# Fitting a minibinder around an arginine

An arginine sits at the heart of this binding site, on a loop just past the end of a strand, with a tryptophan and several leucines nearby. It belongs to our target, a pyruvate:ferredoxin oxidoreductase core domain-containing protein from the Terrabacteria group.

The target sequence, which may be one domain of the protein: MDDPDEARILVLGWGSTYGPITAAVRRLRKDGFPVAQAHLRHLNPFPRNLDEVLERYDKVVLPEMNLGQLATLIRAKYLTNIHSVTQVNGMPFKAAQLAEAVQEASRAQ

The starting minibinder, 85 residues long: SEEEEAEEAFNRFMSLDDIMMNLELQLILEEQSGSPDKKKIRSIKRQLKKVRAKIKKVKKNYKDNKLFREYMAMTGDSVKPQPPQ

Here is the predicted structure of the unmutated complex.
């Protein structure tokens, strides 16, 4: 009865996470997991339609190479259900790692 | 290979873009802090000016890169989600 091909989860990235996120989303979609992808190209100001985009999805996963600082700003401004995935070990995300994190986020309350 | 070279070139561009966007994030965080440090804000703005100039100079080198074109196809002041097919 649900819309199995309609994505309810958005992976929102910024900066150099673009490549790893694109690869992770491709892996998820190939495995039949519906997921949307968007990418921020600038932060000051935020895109004018960001509030509308964030409202479309049940959950927004935001991978960051920091301590989740952008997720905190977005939560405060838009009151949105942001699931922050952080990595501060100096290494880029890997596609398999991100795909697993997105699936884990989909199961979280 | 030609595909590997194109990917390496795009990743070099993304390194500059990453520096720029992290500086933008730090600027926002400092300006919105309870006790903004004006000397730090000026330093971040100076660094932003320098990295943006570097990006401007190298954009010509990446204009024909497929990954760069895909990245830049997003509109400037809006974001376009790409849901599954």
């Amino acid at each position: 009865m649900d819309d199995p091909d309609e994505a309810r989860i958005l992976v929102l990235g910024w900066g150099s996470t673009y490549g790893p996120i694109t690869a992770a989303v491709r892996r998820l979609r190939k495995d039949g997991f519906p997921v949307a992808q968007a990418h921020l190209r600038h932060l000051n100001p935020f895109p004018r339609n960001l509030d509308e985009v964030l409202e479309r999805y049940d959950k927004v996963v935001l991978p960051e190479m920091n301590l989740g600082q952008l997720a905190t700003l977005i939560r405060a401004k838009y009151l949105t259900n942001i699931h922050s995935v952080t990595q501060v070990n100096g290494m880029p995300f890997k596609a398999a790692q991100l795909a697993e994190a997105v699936q884990e986020a989909s199961r979280a309350q | 290979s030609e595909e590997e070279e194109a990917e390496e070139a795009f990743n070099r561009f993304m390194s500059l873009d990453d520096i720029m966007m992290n500086l933008e994030l730090q600027l926002i965080l400092e300006e919105q802090s309870g006790s903004p440090d004006k000397k730090k804000i000026r330093s971040i703005k100076r660094q932003l000016k320098k990295v943006r100039a570097k990006i401007k100079k190298v954009k010509k080198n990446y204009k024909d890169n497929k990954l760069f074109r895909e990245y830049m196809a997003m509109t400037g002041d809006s974001v376009k989600p790409q849901p599954p097919q």

That arginine is Arg41, and the binder meets it with helices 1 and 3 before trailing a long tail across the target. Every structure and effect described here is computed by a model that predicts the interface, and none is measured. Each candidate mutates the parent, meaning the best binder so far.

## Helix 1 and the tail

The first candidate is Met21Asp. In the parent, this helix 1 methionine nestles among the target's Trp14, Leu40, Arg41, His42 and Leu43. With Met21Asp, predicted binding weakens sharply. The model cannot place the binder with confidence, plausibly because a short, charged side chain is costly to bury among greasy neighbors.

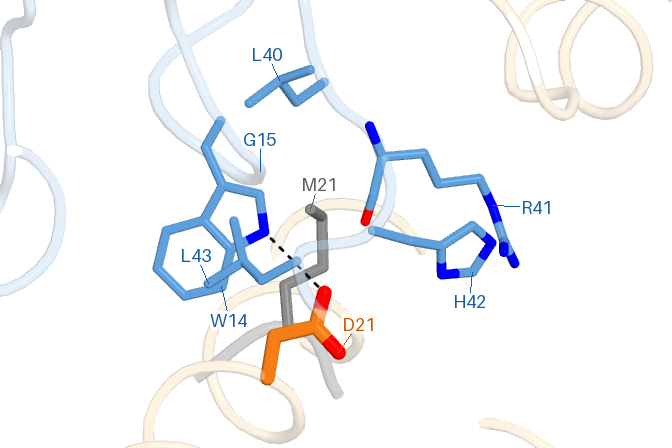
Met21Asp, with the old side chain in gray, the new one in orange and target residues, including Trp14, Leu40 and Arg41, in blue. Only one of the repeated predictions is pictured each time, with dashes for its possible hydrogen bonds; the description keeps to bonds found in a majority of the models.

Next come Asp18Glu, Met20Gln and Gln82Asn. On helix 1, Asp18 hydrogen bonds to the target's Ser16 and Met20 grazes its Arg41, while the tail's Gln82 bonds through its backbone to target Arg29 and Gln37. Evaluated for binding, the trio gets an unfavorable prediction. No reliable arrangement emerges, so the contacts cannot say which mutation is responsible.

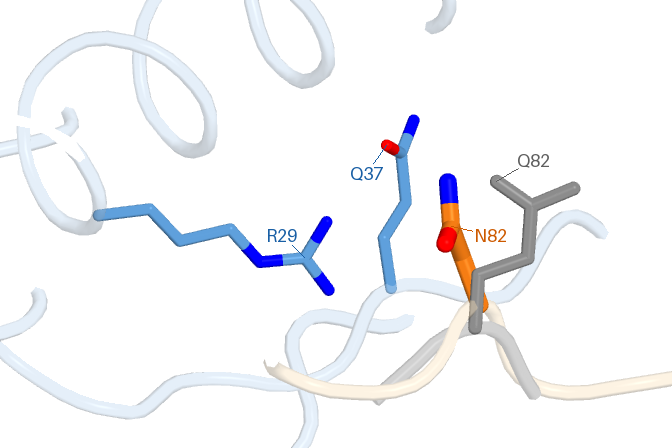
Gln82Asn beside the target's Arg29 and Gln37.

Asp17Glu and Ser78Gln change a helix 1 residue that brushes the target's Gly15 and a tail residue resting on its Asn49. The model's verdict is that the pair seems to help binding. Glu17 forms a salt bridge with target Arg41, probably thanks to its extra carbon of reach, while Gln78 stays against Asn49. The bridge is an appealing explanation, though neither mutation is tested alone. Both enter the parent.

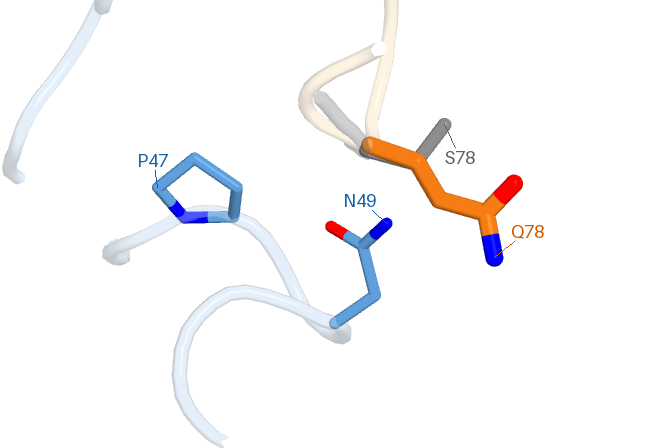
Ser78Gln with the target's Pro47 and Asn49.

Let's talk about Phe10Ile, Lys80Phe and Gln82Ser. Phe10 on helix 1 lies against target Tyr18, and in the tail Lys80 skims target Gln37 while Gln82 makes its backbone bonds. The combination is predicted to hurt binding. Ser82 adds side-chain hydrogen bonds and Phe80 still only skims the surface, but Ile10 loses hold of Tyr18. The lost aromatic contact may outweigh the polar gains.

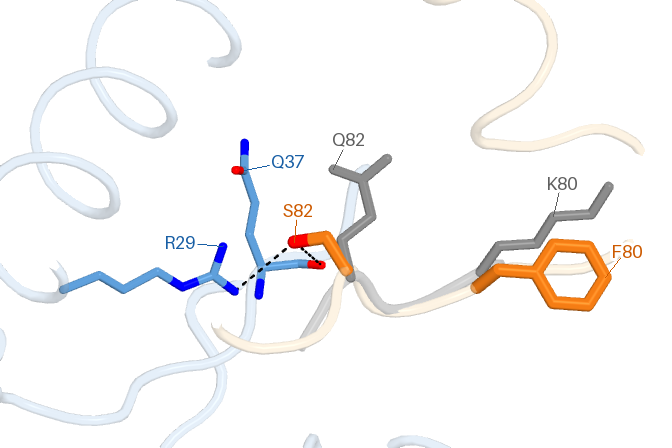
Gln82Ser and Lys80Phe near the target's Arg29 and Gln37.

Glu17Val, Asp18Asn and Met72Ile alter the salt bridge to target Arg41, the hydrogen bonds to target Ser16 and a helix 3 methionine that leans on Arg41. Given these mutations, the model expects roughly unaltered binding. The bridge disappears and Ile72 hardly reaches the arginine, though Asn18 keeps a bond to the Ser16 backbone. The bridge looks dispensable in this combination, and the parent stays.

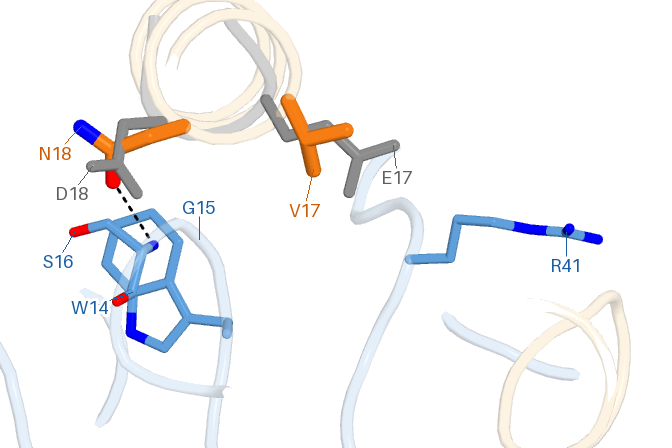
Asp18Asn and Glu17Val with the target's Trp14, Gly15, Ser16 and Arg41.

## The target loop from Arg41 to Asn49

Met20Lys and Thr75Val both border target Arg41. Met20 touches it lightly, and Thr75, just past helix 3, presses against it and offers a backbone hydrogen bond. This pair within the binding region strongly disfavors predicted binding. The model settles on no dependable complex, which leaves the cause open.

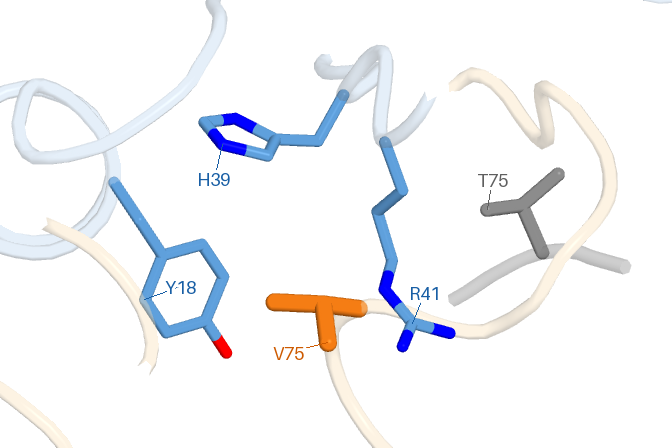
Thr75Val laid onto the parent's pose, with the target's Tyr18, His39 and Arg41.

Arg52Met comes paired with Asp77Phe. Arg52 on helix 2 just reaches target Asn44, whereas the tail's Asp77 holds target Arg48 by a salt bridge and a bond between backbones. With these mutations, modelled binding falls steeply, and the binder's placement becomes uncertain. Trading a charge partner for a bulky ring is the likelier cause, although it is not isolated.

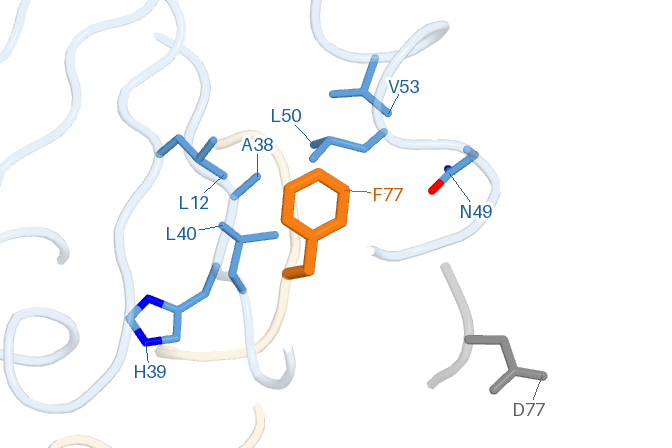
Asp77Phe laid onto the parent's pose, near target residues including Leu40, Asn49 and Val53.

Asp18Asn, Glu24Asp and Leu25Val all fall on helix 1. Asp18 bonds to target Ser16, Glu24 lies along target His42, Leu43 and Asn44 and bonds to the Leu43 backbone, and Leu25 brushes a target patch including Leu70 and Leu73. The computed call on binding is strongly unfavorable. There is no trustworthy structure to inspect, but the shorter side chains at 24 and 25 may fail to reach their partners.

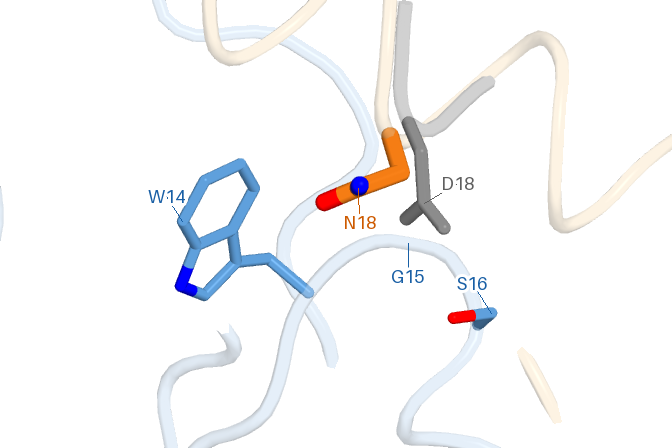
Asp18Asn laid onto the parent's pose, with the target's Trp14, Gly15 and Ser16.

Glu24Ile changes that same glutamate, this time alongside Tyr71Thr on helix 3, where the tyrosine spans the target's Tyr18, His39 and Arg41. In the prediction, the pair seems to hurt binding. Ile24 still touches Leu43 but cannot make the hydrogen bond, and Thr71 retains only a slight touch on Arg41. Either the missing polar anchor or the missing ring could account for the decline.

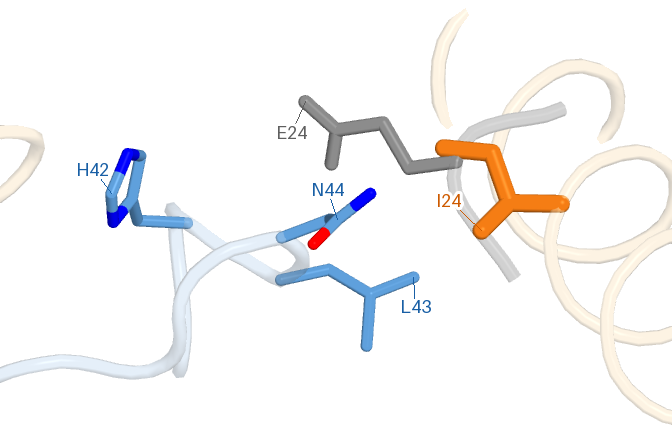
Glu24Ile with the target's His42, Leu43 and Asn44.

Now consider Met20Lys, Arg52Glu and Val79Ile. Met20 and Arg52 make glancing contact with target Arg41 and Asn44 respectively, while the tail's Val79 sits on target Val53 and bonds through its backbone to Asn49. Together they are predicted to help binding.

Ile79 keeps those contacts and also reaches the target's Leu40 and Pro47, suggesting a fuller fit in a hydrophobic patch. Lys20 hydrogen bonds to the Arg41 backbone despite the like charges, and Glu52 makes no lasting contact. The credit cannot be divided, and all three join the parent.

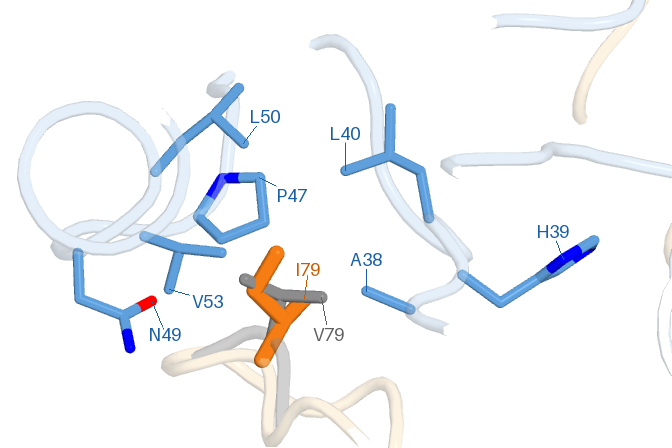
Val79Ile among target residues including Leu40, Pro47, Asn49 and Val53.

## Along the tail and back to helix 3

Gln78Ser and Pro83Leu change two tail residues, the first lying against target Arg48 and Asn49 and the second against target Pro4 and Ala36. In this stretch of the interface, the pair disfavors modelled binding. Ser78 hydrogen bonds to Arg48, and Leu83 moves over to target Tyr57. These contacts may not repay the loss of the old packing or of proline's stiffness.

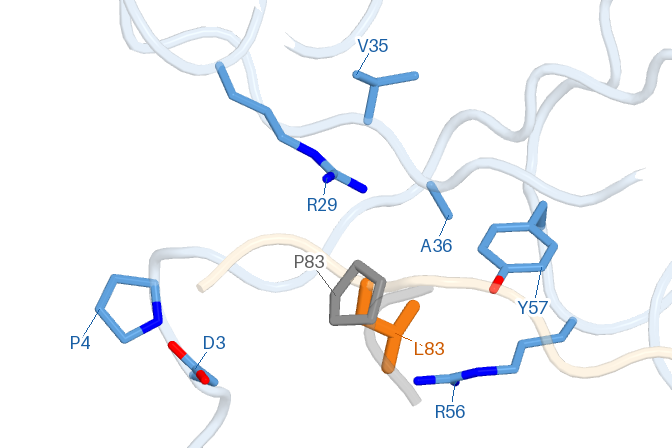
Pro83Leu with target residues including Pro4, Ala36 and Tyr57.

Leu29Phe and Ile79Val alter a helix 1 leucine touching target Gln69 and Leu73, and the isoleucine on target Leu40, Pro47 and Val53. With both mutations, expected binding weakens greatly. Phe29 keeps only Gln69, while Val79 exchanges Leu40 for target Leu50. Poorer hydrophobic fit is plausible, but earlier parents carry valine at 79, so the phenylalanine may bear much of the cost.

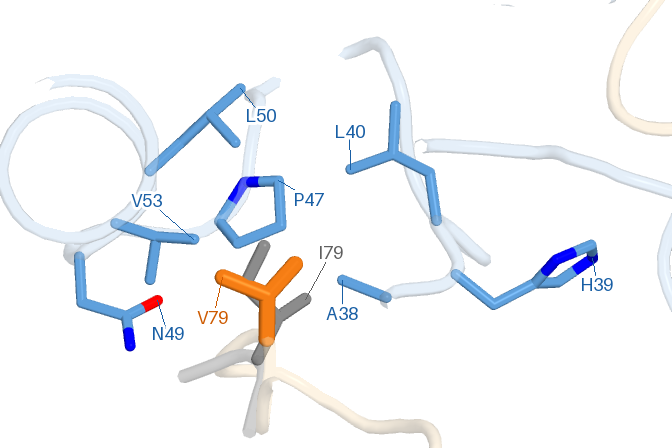
Ile79Val among target residues including Leu40, Pro47, Leu50 and Val53.

Thr75Val now appears alone, replacing a threonine that rests on the target's His39 and Arg41. Assessed for binding, it draws a strongly unfavorable prediction, with no convincing placement of the binder. Valine is nearly the same shape as threonine but has a methyl in place of the hydroxyl, which suggests that polarity matters here.

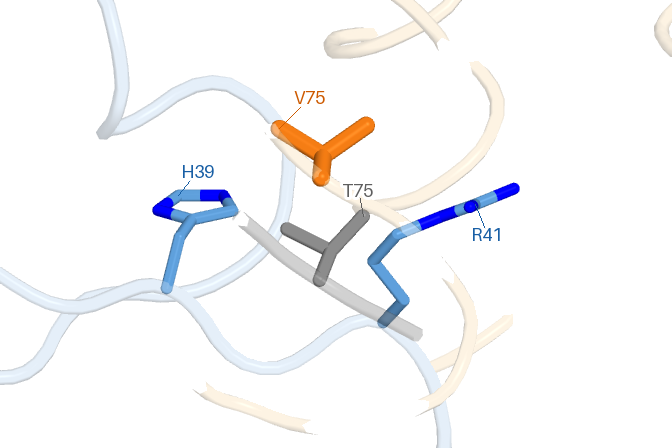
Thr75Val beside the target's His39 and Arg41.

Met72Phe replaces the helix 3 methionine that leans on target Arg41. The model's reading is that it seems to help binding. Phe72 lies against the same arginine, and a flat aromatic ring can suit a positively charged guanidinium group through a cation–π interaction. That mechanism is an inference, but the gain belongs to this single mutation, which is carried into the parent.

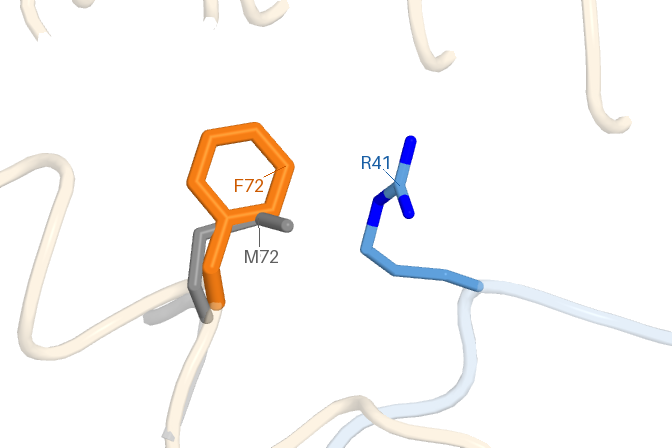
Met72Phe beside the target's Arg41.

## Around Trp14 and His39, and out along helix 1

Take Met21Asn, Val58Ile and Thr75Val. Met21 contacts the target's Trp14, Leu40, Arg41 and Leu43, Thr75 contacts its His39 and Arg41, and Val58 on helix 2 has no regular target partner. The set is predicted to hurt binding badly. Asn21 keeps Trp14 and Leu43 and bonds to the backbones of target Gly15 and Arg41, while the other two positions keep their roles. The binder's Asp77 also loses its salt bridge. Given its effect alone, Val75 is a reasonable suspect.

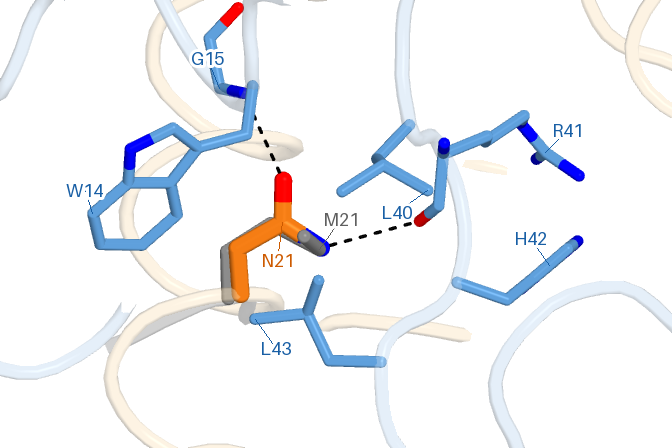
Met21Asn with target residues including Trp14, Gly15, Arg41 and Leu43.

Thr75Val is then tried alone in the Phe72 parent, where the threonine still meets target His39 and Arg41. Given this mutation, the model expects diminished binding. Val75 touches the same residues, so the contacts do not explain the loss, though the result again points to a role for the hydroxyl.

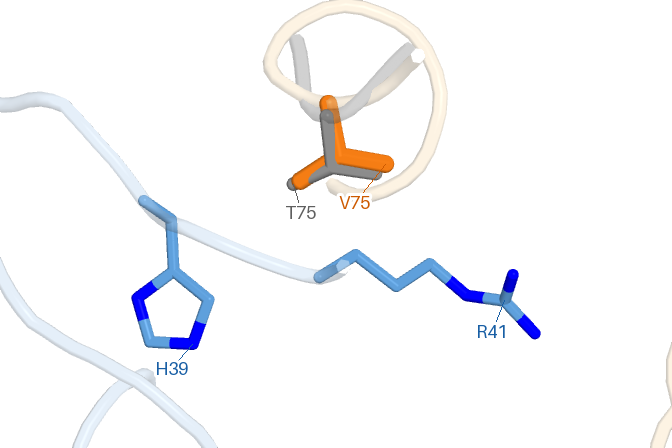
Thr75Val with His39 and Arg41 of the target.

Met21Asn and Ile41Met combine a change at the methionine beside target Trp14 with one at the binder's own position 41, a helix 2 site without steady target contact. The pair has a roughly neutral influence on predicted binding. Asn21 again bonds to the backbones of target Gly15 and Arg41, perhaps making up for lost packing, and the binder's Met41 stays out of the interface. Unlike aspartate, asparagine is uncharged and can donate hydrogen bonds. The parent is kept.

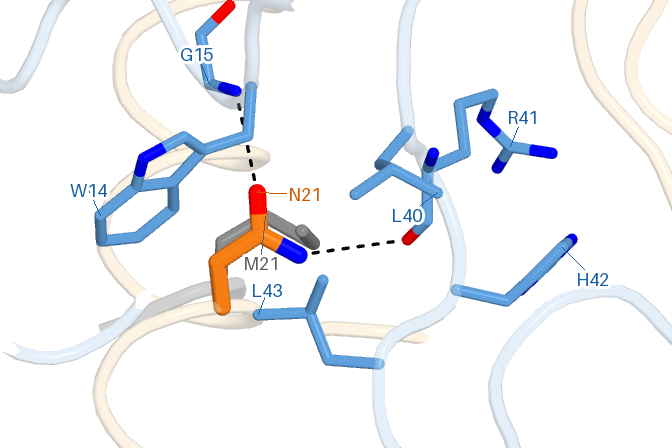
Met21Asn near target residues including Trp14, Gly15, Leu40 and Arg41.

Another candidate joins Met21Asn with Gln26Asp and Phe72Met. Met21 and Phe72 both press on target Arg41, while Gln26 on helix 1 has no stable target contact. With all three, computed binding drops a long way. Asn21 touches target Trp14 and Gly15 without making its backbone bonds, Met72 remains on Arg41, and Asp26 finds no partner. Giving up the ring probably contributes, as may leaving the asparagine without those bonds.

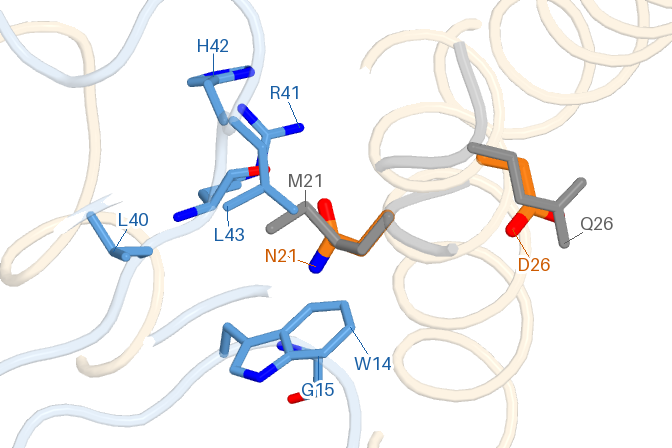
Met21Asn and Gln26Asp with target residues including Trp14, Gly15 and Arg41.

Glu8Ala trims a residue early in helix 1 that has no consistent contact with the target. Evaluated for its effect on binding, it receives an essentially neutral prediction. Ala8 makes no steady contact either, which likely explains the indifference, and the mutation is not carried forward.

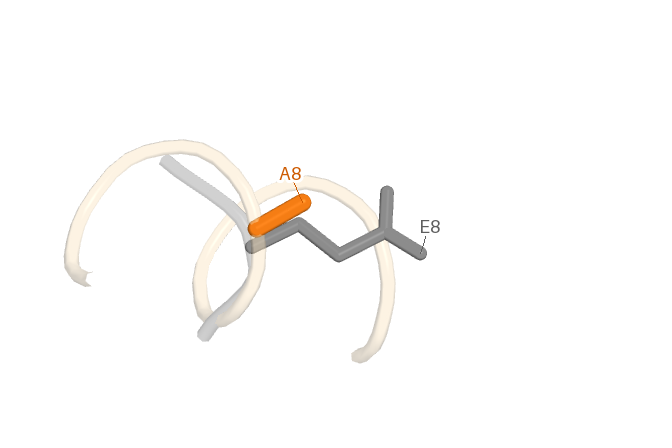
Glu8Ala, with no target residue close enough to draw.

## The whole interface

The best design overall is the parent established by Met72Phe. It carries Asp17Glu, Met20Lys, Arg52Glu, Met72Phe, Ser78Gln and Val79Ile, and it is predicted to bind far better than the start, with a confidently modelled interface.

Its sequence: SEEEEAEEAFNRFMSLEDIKMNLELQLILEEQSGSPDKKKIRSIKRQLKKVEAKIKKVKKNYKDNKLFREYFAMTGDQIKPQPPQ

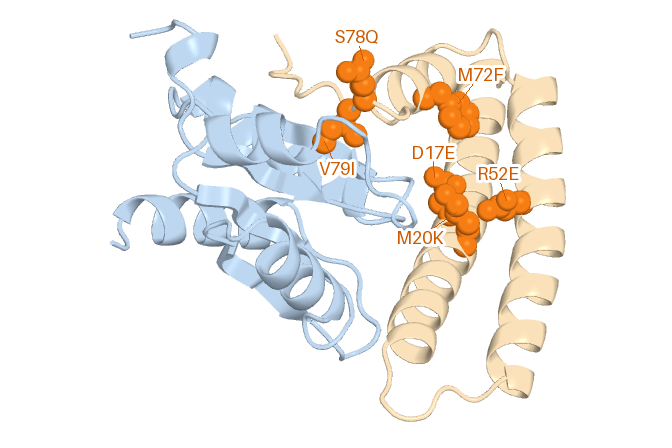
The whole final complex, with the target in pale blue, the binder in pale orange and side chains that differ from the start as orange spheres.

The predictions favor a binder that surrounds the target's Arg41. An aromatic ring at binder position 72 is the only gain traced to a single mutation. Tyr71 and Thr75 add packing, Glu17 supplies a salt bridge and Lys20 reaches the arginine's backbone, although the bridge can be lost in at least one combination without clear cost. At position 21, the predictions favor an uncharged side chain: methionine fills the space by target Trp14, and asparagine matches it in only one of the settings tried.

Along helix 1, the favored design keeps Phe10 against target Tyr18, a short hydrogen-bonding residue at 18 for target Ser16, and a glutamate at 24 for the backbone of target Leu43. In the tail, it pairs Asp77 with target Arg48, lays Gln78 alongside, and sets Ile79 on target Pro47 and Val53. These preferences come from grouped mutations, so they are less certain.

The clearest things to avoid, by these predictions, are aspartate at 21 and valine at 75. Combinations that remove the rings at 10 or 71, shorten Glu24, replace Pro83, or put phenylalanine at 29 or 77 also fare poorly. Near Arg41, matching a side chain's size is not enough, and the modelled interface also appears to depend on its charge and polarity.